Mutating a minibinder against an AcrR family transcriptional regulator

The target is an AcrR family transcriptional regulator from Micrococcaceae.

Target sequence: MARTQEFDTGKALSDARNVFWDKGFDATSIADLETATGLGRSSIYHGFGSKRGLFDAVIQDYMDTVLRPRLELLRNPGVPSSGISTYLDSLSAALQKASDAGSNRGCLLLNTTAGMAGRDEAMRILIEGYQNELRDGVAGALRASDPGQTETLVLGRARTIAGLTMGALLMARLNPTEAVAMLDAASDQVSEWFPATVLIR

Starting minibinder: SKADLRRKLRMLRQMHRRIMELLERMLEKAEADGDPAERRRVRRAMRATRRKFFILEGDIINEMNGIGKEDNPEFLV

In silico complex, binder last:
């Protein structure tokens, strides 16, 4: 029995996430992580291997608990509504709620694009994977809305919506008002492509 | 209690579904009538409805799980 396993991993990841969001990977020290999580250095190393190991675990948890569940709305909106519209409006609502609270921090994964991801193959693969999941999810929802579209049209439309969505998320920390406006523009564009929404029950 | 929150969430989801069903029928009618102003009004109502219920349902889910507003996964992007 490892004595350092007596901590709530989910809470530790959430606490560490907030420090990495605020300071970035490079500027975050082990001491910062000890303070934020309440874990000693020994527990952090036994649980995660290194500062990088903790960061990787934080990113993976973010993908599993934040990013992928929201992407699932593209397939399963839970209400009689288009998956794309439901997905986009959930993003704009979340950004607006965070902005009203003065706490908009953007997307933890995408915030790495200008720095760390350019020099880090593992991070590049994760971001590309997220981009592929978003684009493919939008494409699937477009096919569900109108099965008669050519694949060339579906792919072009999916890239348009995914690109605008990623642009909004990259803008979110800098200018959340514009980020919301970009998501609204994407939602309006989808509505113009499809005069009637396919009901999903 | 957690049971009360589950009942409230189920009620909200059912209300959300019913309202979206009505709005979808209104959208189909506006499209069939060739009424672009009504189409725009219904689409705005659909967006407002999706946003409102996303917030309400997310808040209940977070209360059920004991998650504070600033850290809840439902409102992160």
């Amino acid at each position: 029995m490892a004595r350092t396993q007596e901590f709530d991993t989910g809470k530790a990841l959430s606490d560490a996430r907030n420090v990495f969001w605020d300071k970035g990977f490079d500027a975050t020290s082990i001491a910062d992580l000890e303070t934020a999580t309440g874990l000693g250095r020994s527990s952090i190393y036994h649980g995660f291997g290194s500062k990088r190991g903790l960061f990787d675990a934080v990113i993976q948890d973010y993908m599993d608990t934040v990013l992928r569940p929201r992407l699932e709305l593209l397939r399963n909106p839970g209400v009689p509504s288009s998956g794309i519209s439901t997905y986009l409006d959930s993003l704009s609502a979340a950004l607006q709620k965070a902005s009203d609270a003065g706490s908009n921090r953007g997307c933890l994964l995408l915030n790495t694009t200008a720095g760390m991801a350019g020099r880090d193959e593992a991070m590049r693969i994760l971001i590309e994977g997220y981009q592929n999941e978003l684009r493919d999810g939008v494409a699937g929802a477009l096919r569900a809305s109108d099965p008669g579209q050519t694949e060339t049209l579906v792919l072009g439309r999916a890239r348009t919506i995914a690109g605008l969505t990623m642009g909004a998320l990259l803008m979110a920390r800098l200018n959340p008002t514009e980020a919301v406006a970009m998501l609204d523009a994407a939602s309006d564009q989808v509505s113009e492509w499809f005069p009637a929404t396919v009901l999903i029950r | 209690s957690k049971a009360d929150l589950r009942r409230k969430l189920r009620m909200l989801r059912q209300m959300h579904r019913r309202i979206m069903e009505l709005l979808e029928r209104m959208l189909e009618k506006a499209e069939a009538d060739g009424d672009p102003a009504e189409r725009r009004r219904v689409r705005r109502a659909m967006r407002a409805t999706r946003r409102k219920f996303f917030i309400l349902e997310g808040d209940i889910i977070n209360e059920m799980n004991g998650i504070g507003k600033e850290d809840n996964p439902e409102f992160l992007v």

All structures and changes in binding described here come from computation, not from measurement.

The first design puts R47Y into the starting binder, which serves as the template until a better design replaces it. R47, on the binder's second helix, forms salt bridges with target D89 and D188. The mutation is predicted to be strongly deleterious. The model cannot place the variant on the target with confidence, so the contacts of Y47 are unknown. Tyrosine has no positive charge to offer these aspartates, which may explain the loss.

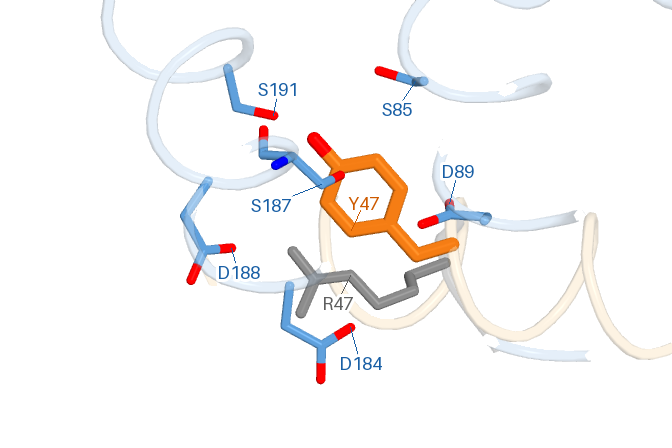
R47Y laid onto the earlier design's pose near target D89, D184 and D188, with the old side chain in gray, the new one in orange and target residues in blue. Each close-up shows one of several predicted models, with close polar atoms joined by dashes; the discussion ignores those that don't recur across predictions.

R47W replaces the same salt-bridging arginine with tryptophan. By the model, this design is far less likely to bind, and it too has no reliable placement. Both aromatic replacements remove the charge and put a rigid ring where a flexible chain reached toward the acids, and either change could be responsible. R47 stays.

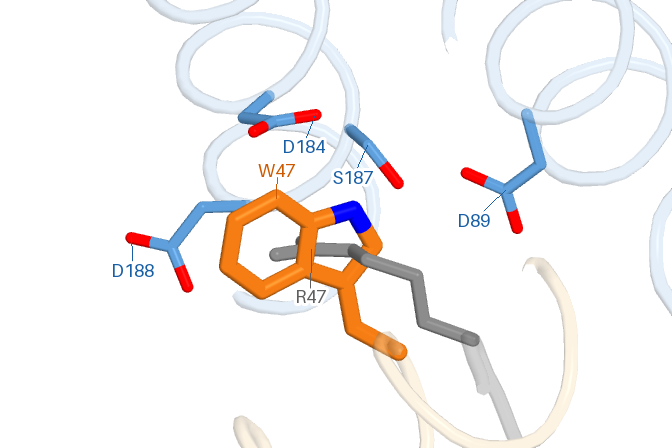
R47W with target D89, D184, S187 and D188.

F54W/V77S changes two hydrophobic residues. F54, on the second helix, lies against target S90, A93 and A94, while the binder's C-terminal V77 sits among target L91, L95, G106 and L169. The pair is predicted to be deleterious and is not kept. The binding mode becomes uncertain. Tryptophan may be too bulky for its site, or serine too polar for a pocket lined with leucines, but this design cannot separate the two effects.

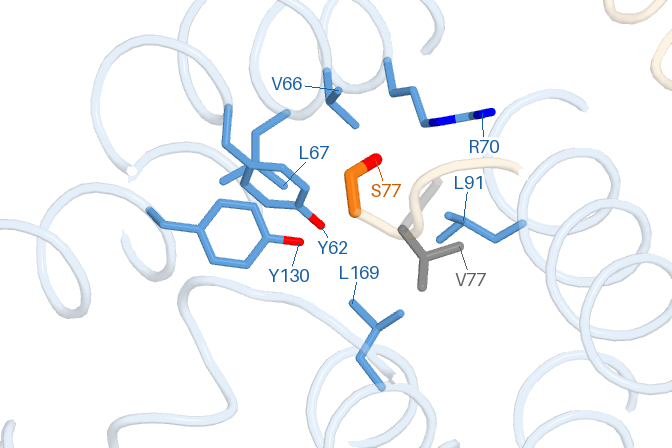
V77S with target Y62, V66, L67, L91 and L169.

R13K exchanges one basic residue for another on the binder's first helix, where R13 has no persistent contact with the target. The mutation is predicted to be beneficial, and this design becomes the template. K13 makes no lasting contact either, so the contacts do not explain the gain.

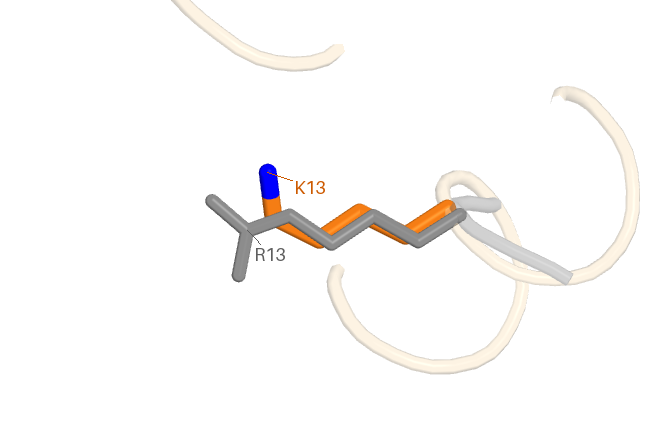
R13K, with no target residue near enough to be drawn.

R43L/E74I comes next. R43, on the second helix, rests against target S191 and hydrogen bonds to the backbone of target P195. E74, in the binder's C-terminal loop, uses its backbone to hydrogen bond with target R70. The model rates this design as more likely to bind, and it becomes the template, carrying R13K with it. L43 still rests on S191 without the hydrogen bond, and I74 keeps the backbone bond to R70. Binder R39 and E31 gain hydrogen bonds to the backbone of target S191 and A196, respectively, and binder E24 now meets target I200. Binder M20 and E21 lose touch with target V79 and P80, and binder R47 loses its salt bridge to D89. The new bonds may make up for the one R43 supplied, though neither mutation can be credited alone.

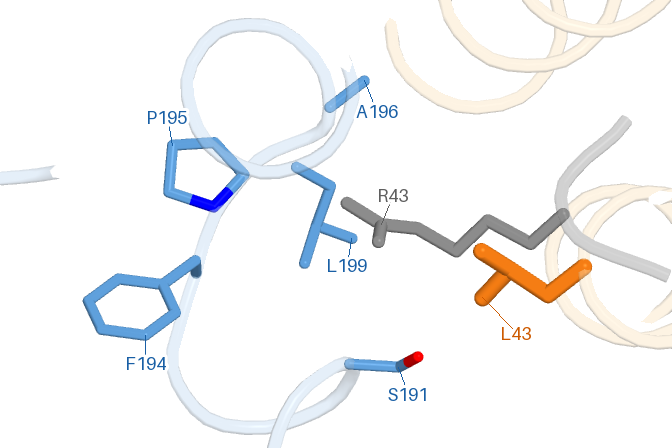
R43L with target S191, F194, P195, A196 and L199.

E21R reverses a charge on the first helix, at a position that has no steady target contact in the current template. The predicted effect is neutral, and the template is unchanged. R21 also stays clear of the target, which probably explains why either charge is tolerated.

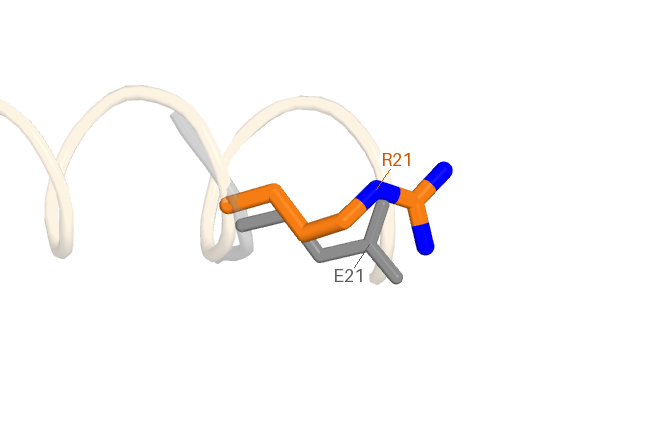
E21R, with no target residue within drawing range.

F75N/L76Q makes two neighbors in the C-terminal loop polar. F75 lies against target K97. L76 contacts target W21, Y62 and V66, and its backbone hydrogen bonds to target R70. This design is much less likely to bind, by the model, and is set aside. N75 still touches K97, and Q76 keeps W21, V66 and the backbone bond but loses Y62. Binder D71 loses its interactions with target S14 and R17, and binder R50 no longer touches target S85. Reduced hydrophobic contact along the loop is a plausible cause, although this design does not show which position matters.

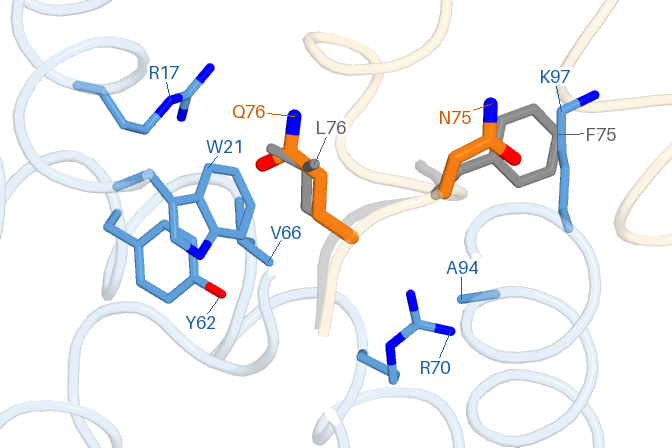
F75N/L76Q with target W21, Y62, V66, R70 and K97.

R17V shortens the binder's own R17, a first-helix residue that leans on target P80. The mutation is predicted to be neutral and is not carried forward. V17 touches P80 as well. The contact seems to need only some hydrocarbon surface, which either valine or the stem of arginine can supply.

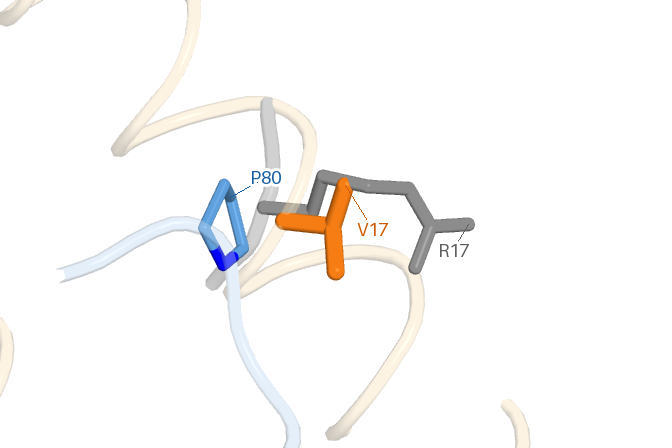
Binder R17V with target P80.

E21R/L76Q combines the charge reversal at a position clear of the target with the replacement of the leucine that contacts target W21, Y62 and V66. By the model, the design is about as likely to bind as the template, which stays. R21 again makes no steady contact. Q76 loses Y62, holds on to W21, V66 and the backbone bond to R70, and adds a hydrogen bond to target R17, while binder D71 loses its salt bridge to that arginine. Since E21R was neutral alone, glutamine appears to be tolerated at position 76.

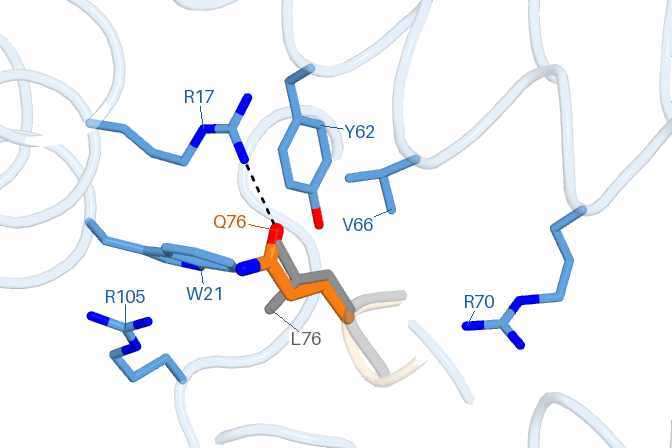
L76Q in the E21R/L76Q design, with target R17, W21, Y62, V66 and R70.

L76Q is now made by itself, removing the same leucine from target W21, Y62 and V66. It is predicted to be neutral, and the template keeps L76. Q76 again retains W21, V66 and the backbone bond to R70, this time without bonding to target R17, so that extra bond seems unnecessary. Glutamine's methylene groups may provide enough packing, and the backbone bond does not require a particular side chain.

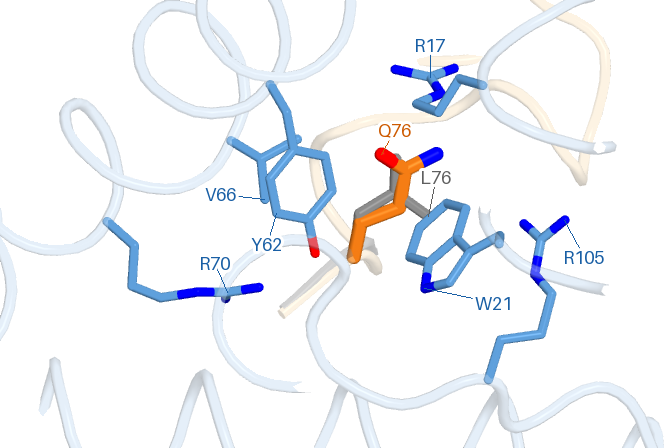
L76Q alone, with target R17, W21, Y62, V66 and R70.

F75N by itself replaces the ring that lies against target K97. The model finds the mutation strongly deleterious, and it is dropped. N75 still touches K97. Binder R47 gains contact with target S187 and binder V77 with target C107, but binder R47 and R51 stop packing against target D89, and binder R50 leaves target S85. With L76Q neutral, F75N is enough to account for the predicted loss in F75N/L76Q. A phenyl ring can cover the hydrocarbon stem of a lysine and attract its charged tip, and a small amide is probably a poor substitute.

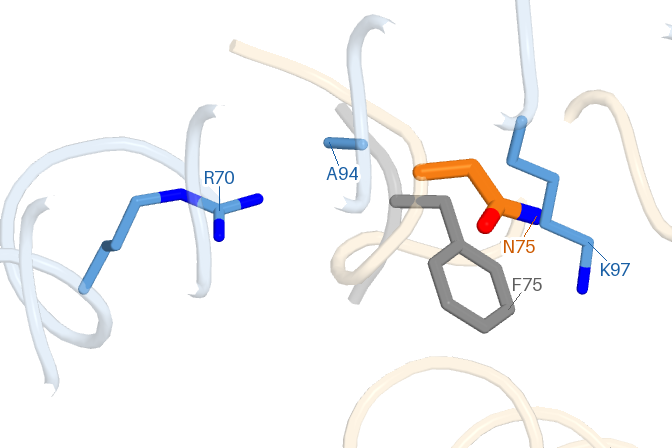
F75N with target R70, A94 and K97.

R40K alters a second-helix arginine that has no stable contact with the target. No real change in binding is predicted, and the template stands. K40 forms no stable contact either. The swap preserves the positive charge and has no direct interaction to disturb, which fits the result.

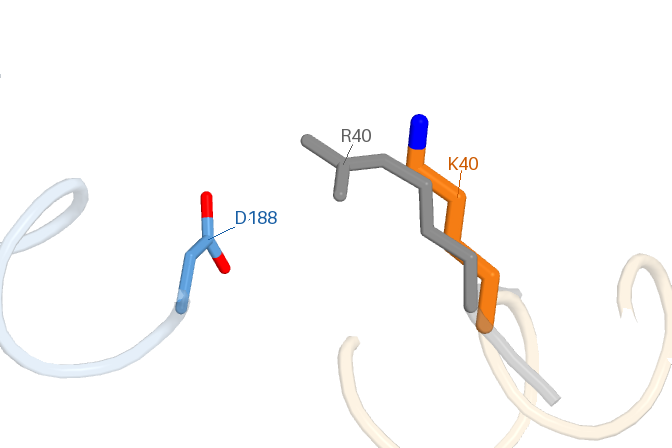
R40K with target D188.

G68T adds a branched side chain to the C-terminal loop, at a glycine that does not consistently touch the target. This mutation is predicted to be neutral and is not adopted. T68 does not engage the target, and the loop apparently can do without the flexibility of glycine here.

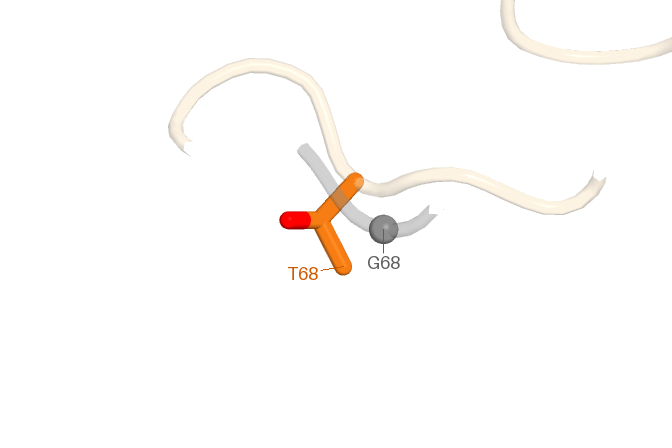
G68T, with no target residue close enough to show.

F54N removes the second-helix ring that, in this template, rests on target S90 and A93. The design is far less likely to bind, by the model, and F54 is retained. The binder shifts on the target, with N54 now against target S85, T86 and D89 and hydrogen bonded to D89. On the first helix, binder K13 gains hydrogen bonds to target N76 and P77 and binder E24 meets target T197, while binder E24 and E28 leave target I200 and binder L27 leaves target A196. The ring probably helps seat the binder by covering a patch of small side chains, and the new polar contacts do not appear to compensate.

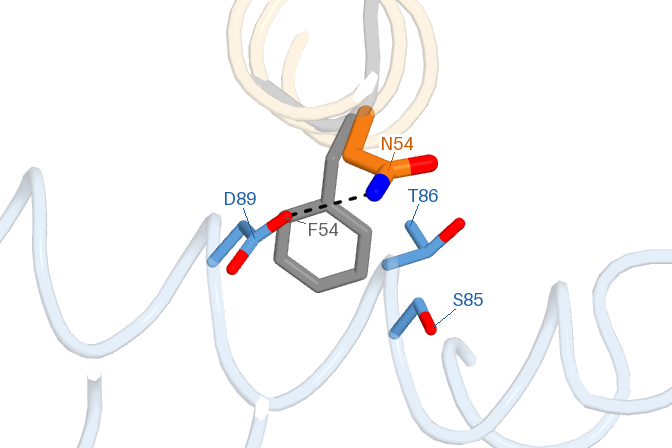
F54N with target S85, T86 and D89, the old binder laid onto the new pose.

E28I replaces a first-helix glutamate that lies against target I200. The mutation is predicted to be beneficial, and it joins R13K/R43L/E74I in the new template. I28 contacts the same I200. On the second helix, binder R47 regains its salt bridge to target D89 and binder R50 picks up target T86. Isoleucine is likely a better partner for a hydrophobic side chain than a carboxylate, which is costly to shield from water.

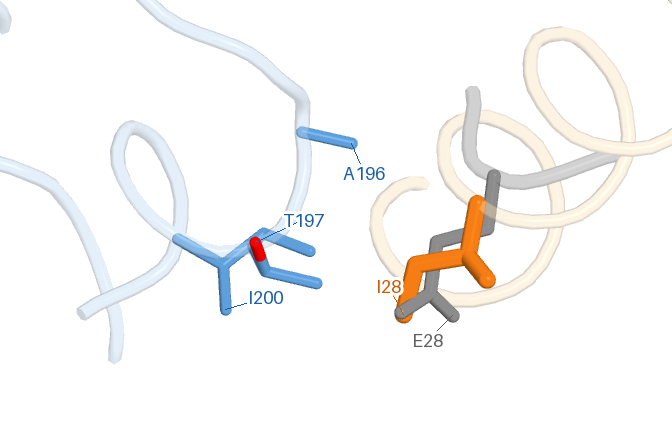
E28I with target A196, T197 and I200.

F75N is made on this new template, where F75 still lies against target K97. Once more the prediction is strongly deleterious, and the template is kept. N75 stays in touch with K97. Binder R47 trades its bonds to target D89 and S187 for bonds to target D184, and binder R17 loses target P80. The repeated result suggests that the ring itself matters, and that simply reaching K97 is not enough.

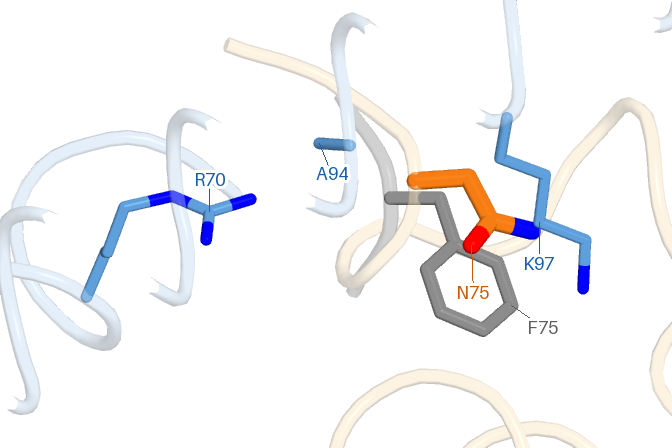
F75N on the template containing E28I, with target R70, A94 and K97.

I55S changes the second-helix isoleucine that contacts target A93 and K97. By the model, the design is less likely to bind, so I55 remains. S55 hydrogen bonds to K97 but no longer covers A93. The first helix also rearranges its contacts: binder H16 and R17 lose target V79 and P80, binder E24 moves from target I200 to V79, and binder E31 bonds to the backbone of target T197. A hydrogen bond that must compete with water is probably worth less here than the hydrophobic packing it replaces.

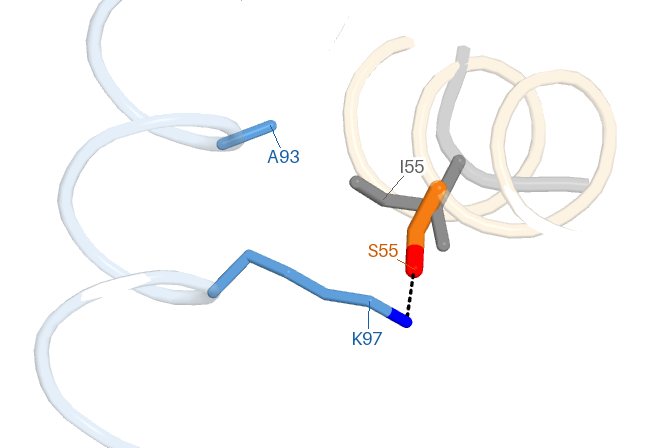
I55S with target A93 and K97.

R51S shortens a second-helix arginine that lies across target D89 and A93, hydrogen bonds to target S92 and forms a salt bridge with target D184. The predicted effect is deleterious, and the mutation is not kept. S51 only grazes D89 and A93. Binder F54 gains contact with A93, but binder R47 loses its bonds to target D89 and S187, and binder R50 its bond to target S81. Serine lacks the reach and charge to pair with D184, and its introduction seems to loosen the neighboring arginines too.

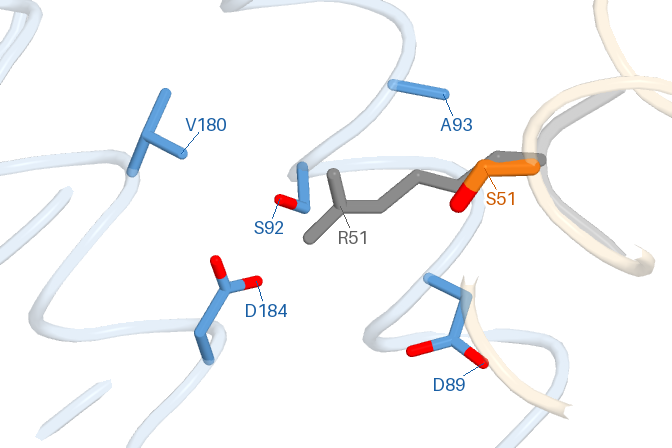
R51S with target D89, S92, A93 and D184.

The best design overall is R13K/E28I/R43L/E74I. By the model, it is far more likely to bind than the starting binder, and its interface is predicted with confidence.

Final sequence: SKADLRRKLRMLKQMHRRIMELLERMLIKAEADGDPAERRRVLRAMRATRRKFFILEGDIINEMNGIGKEDNPIFLV

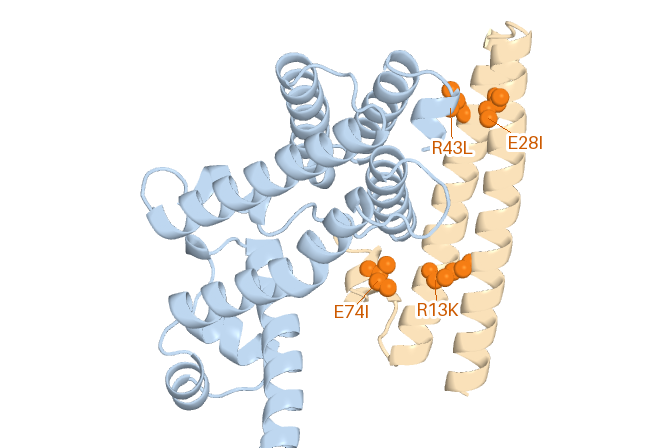
The final complex, with the target in pale blue, the binder in pale orange and the side chains that differ from the start as orange spheres.

For this target, the predictions favor long, positively charged side chains facing the acidic patch of D89, D184 and D188. Binder R47 and R51 fill that role, and aromatic rings at 47 or serine at 51 are best avoided. Binder R50 also pairs with D89, though it was never mutated.

Next to that patch, the predictions favor hydrophobic cover for target S90, A93 and K97, from phenylalanine at binder positions 54 and 75 and isoleucine at 55. Small polar replacements fare worse even when they add a hydrogen bond. Isoleucine is also preferred to glutamate at binder position 28, opposite target I200. Binder V77 occupies a leucine-lined pocket and is sensible to keep, although V77S was tested only together with F54W.

The model is more tolerant elsewhere. The binder's loop hydrogen bonds to target R70 through its backbone at positions 74 and 76, with 76 accepting leucine or glutamine, and the substitutions tried at binder positions 17, 21, 40 and 68 make little difference. R13K is favored for reasons the contacts do not reveal, and R43L/E74I is supported only as a pair.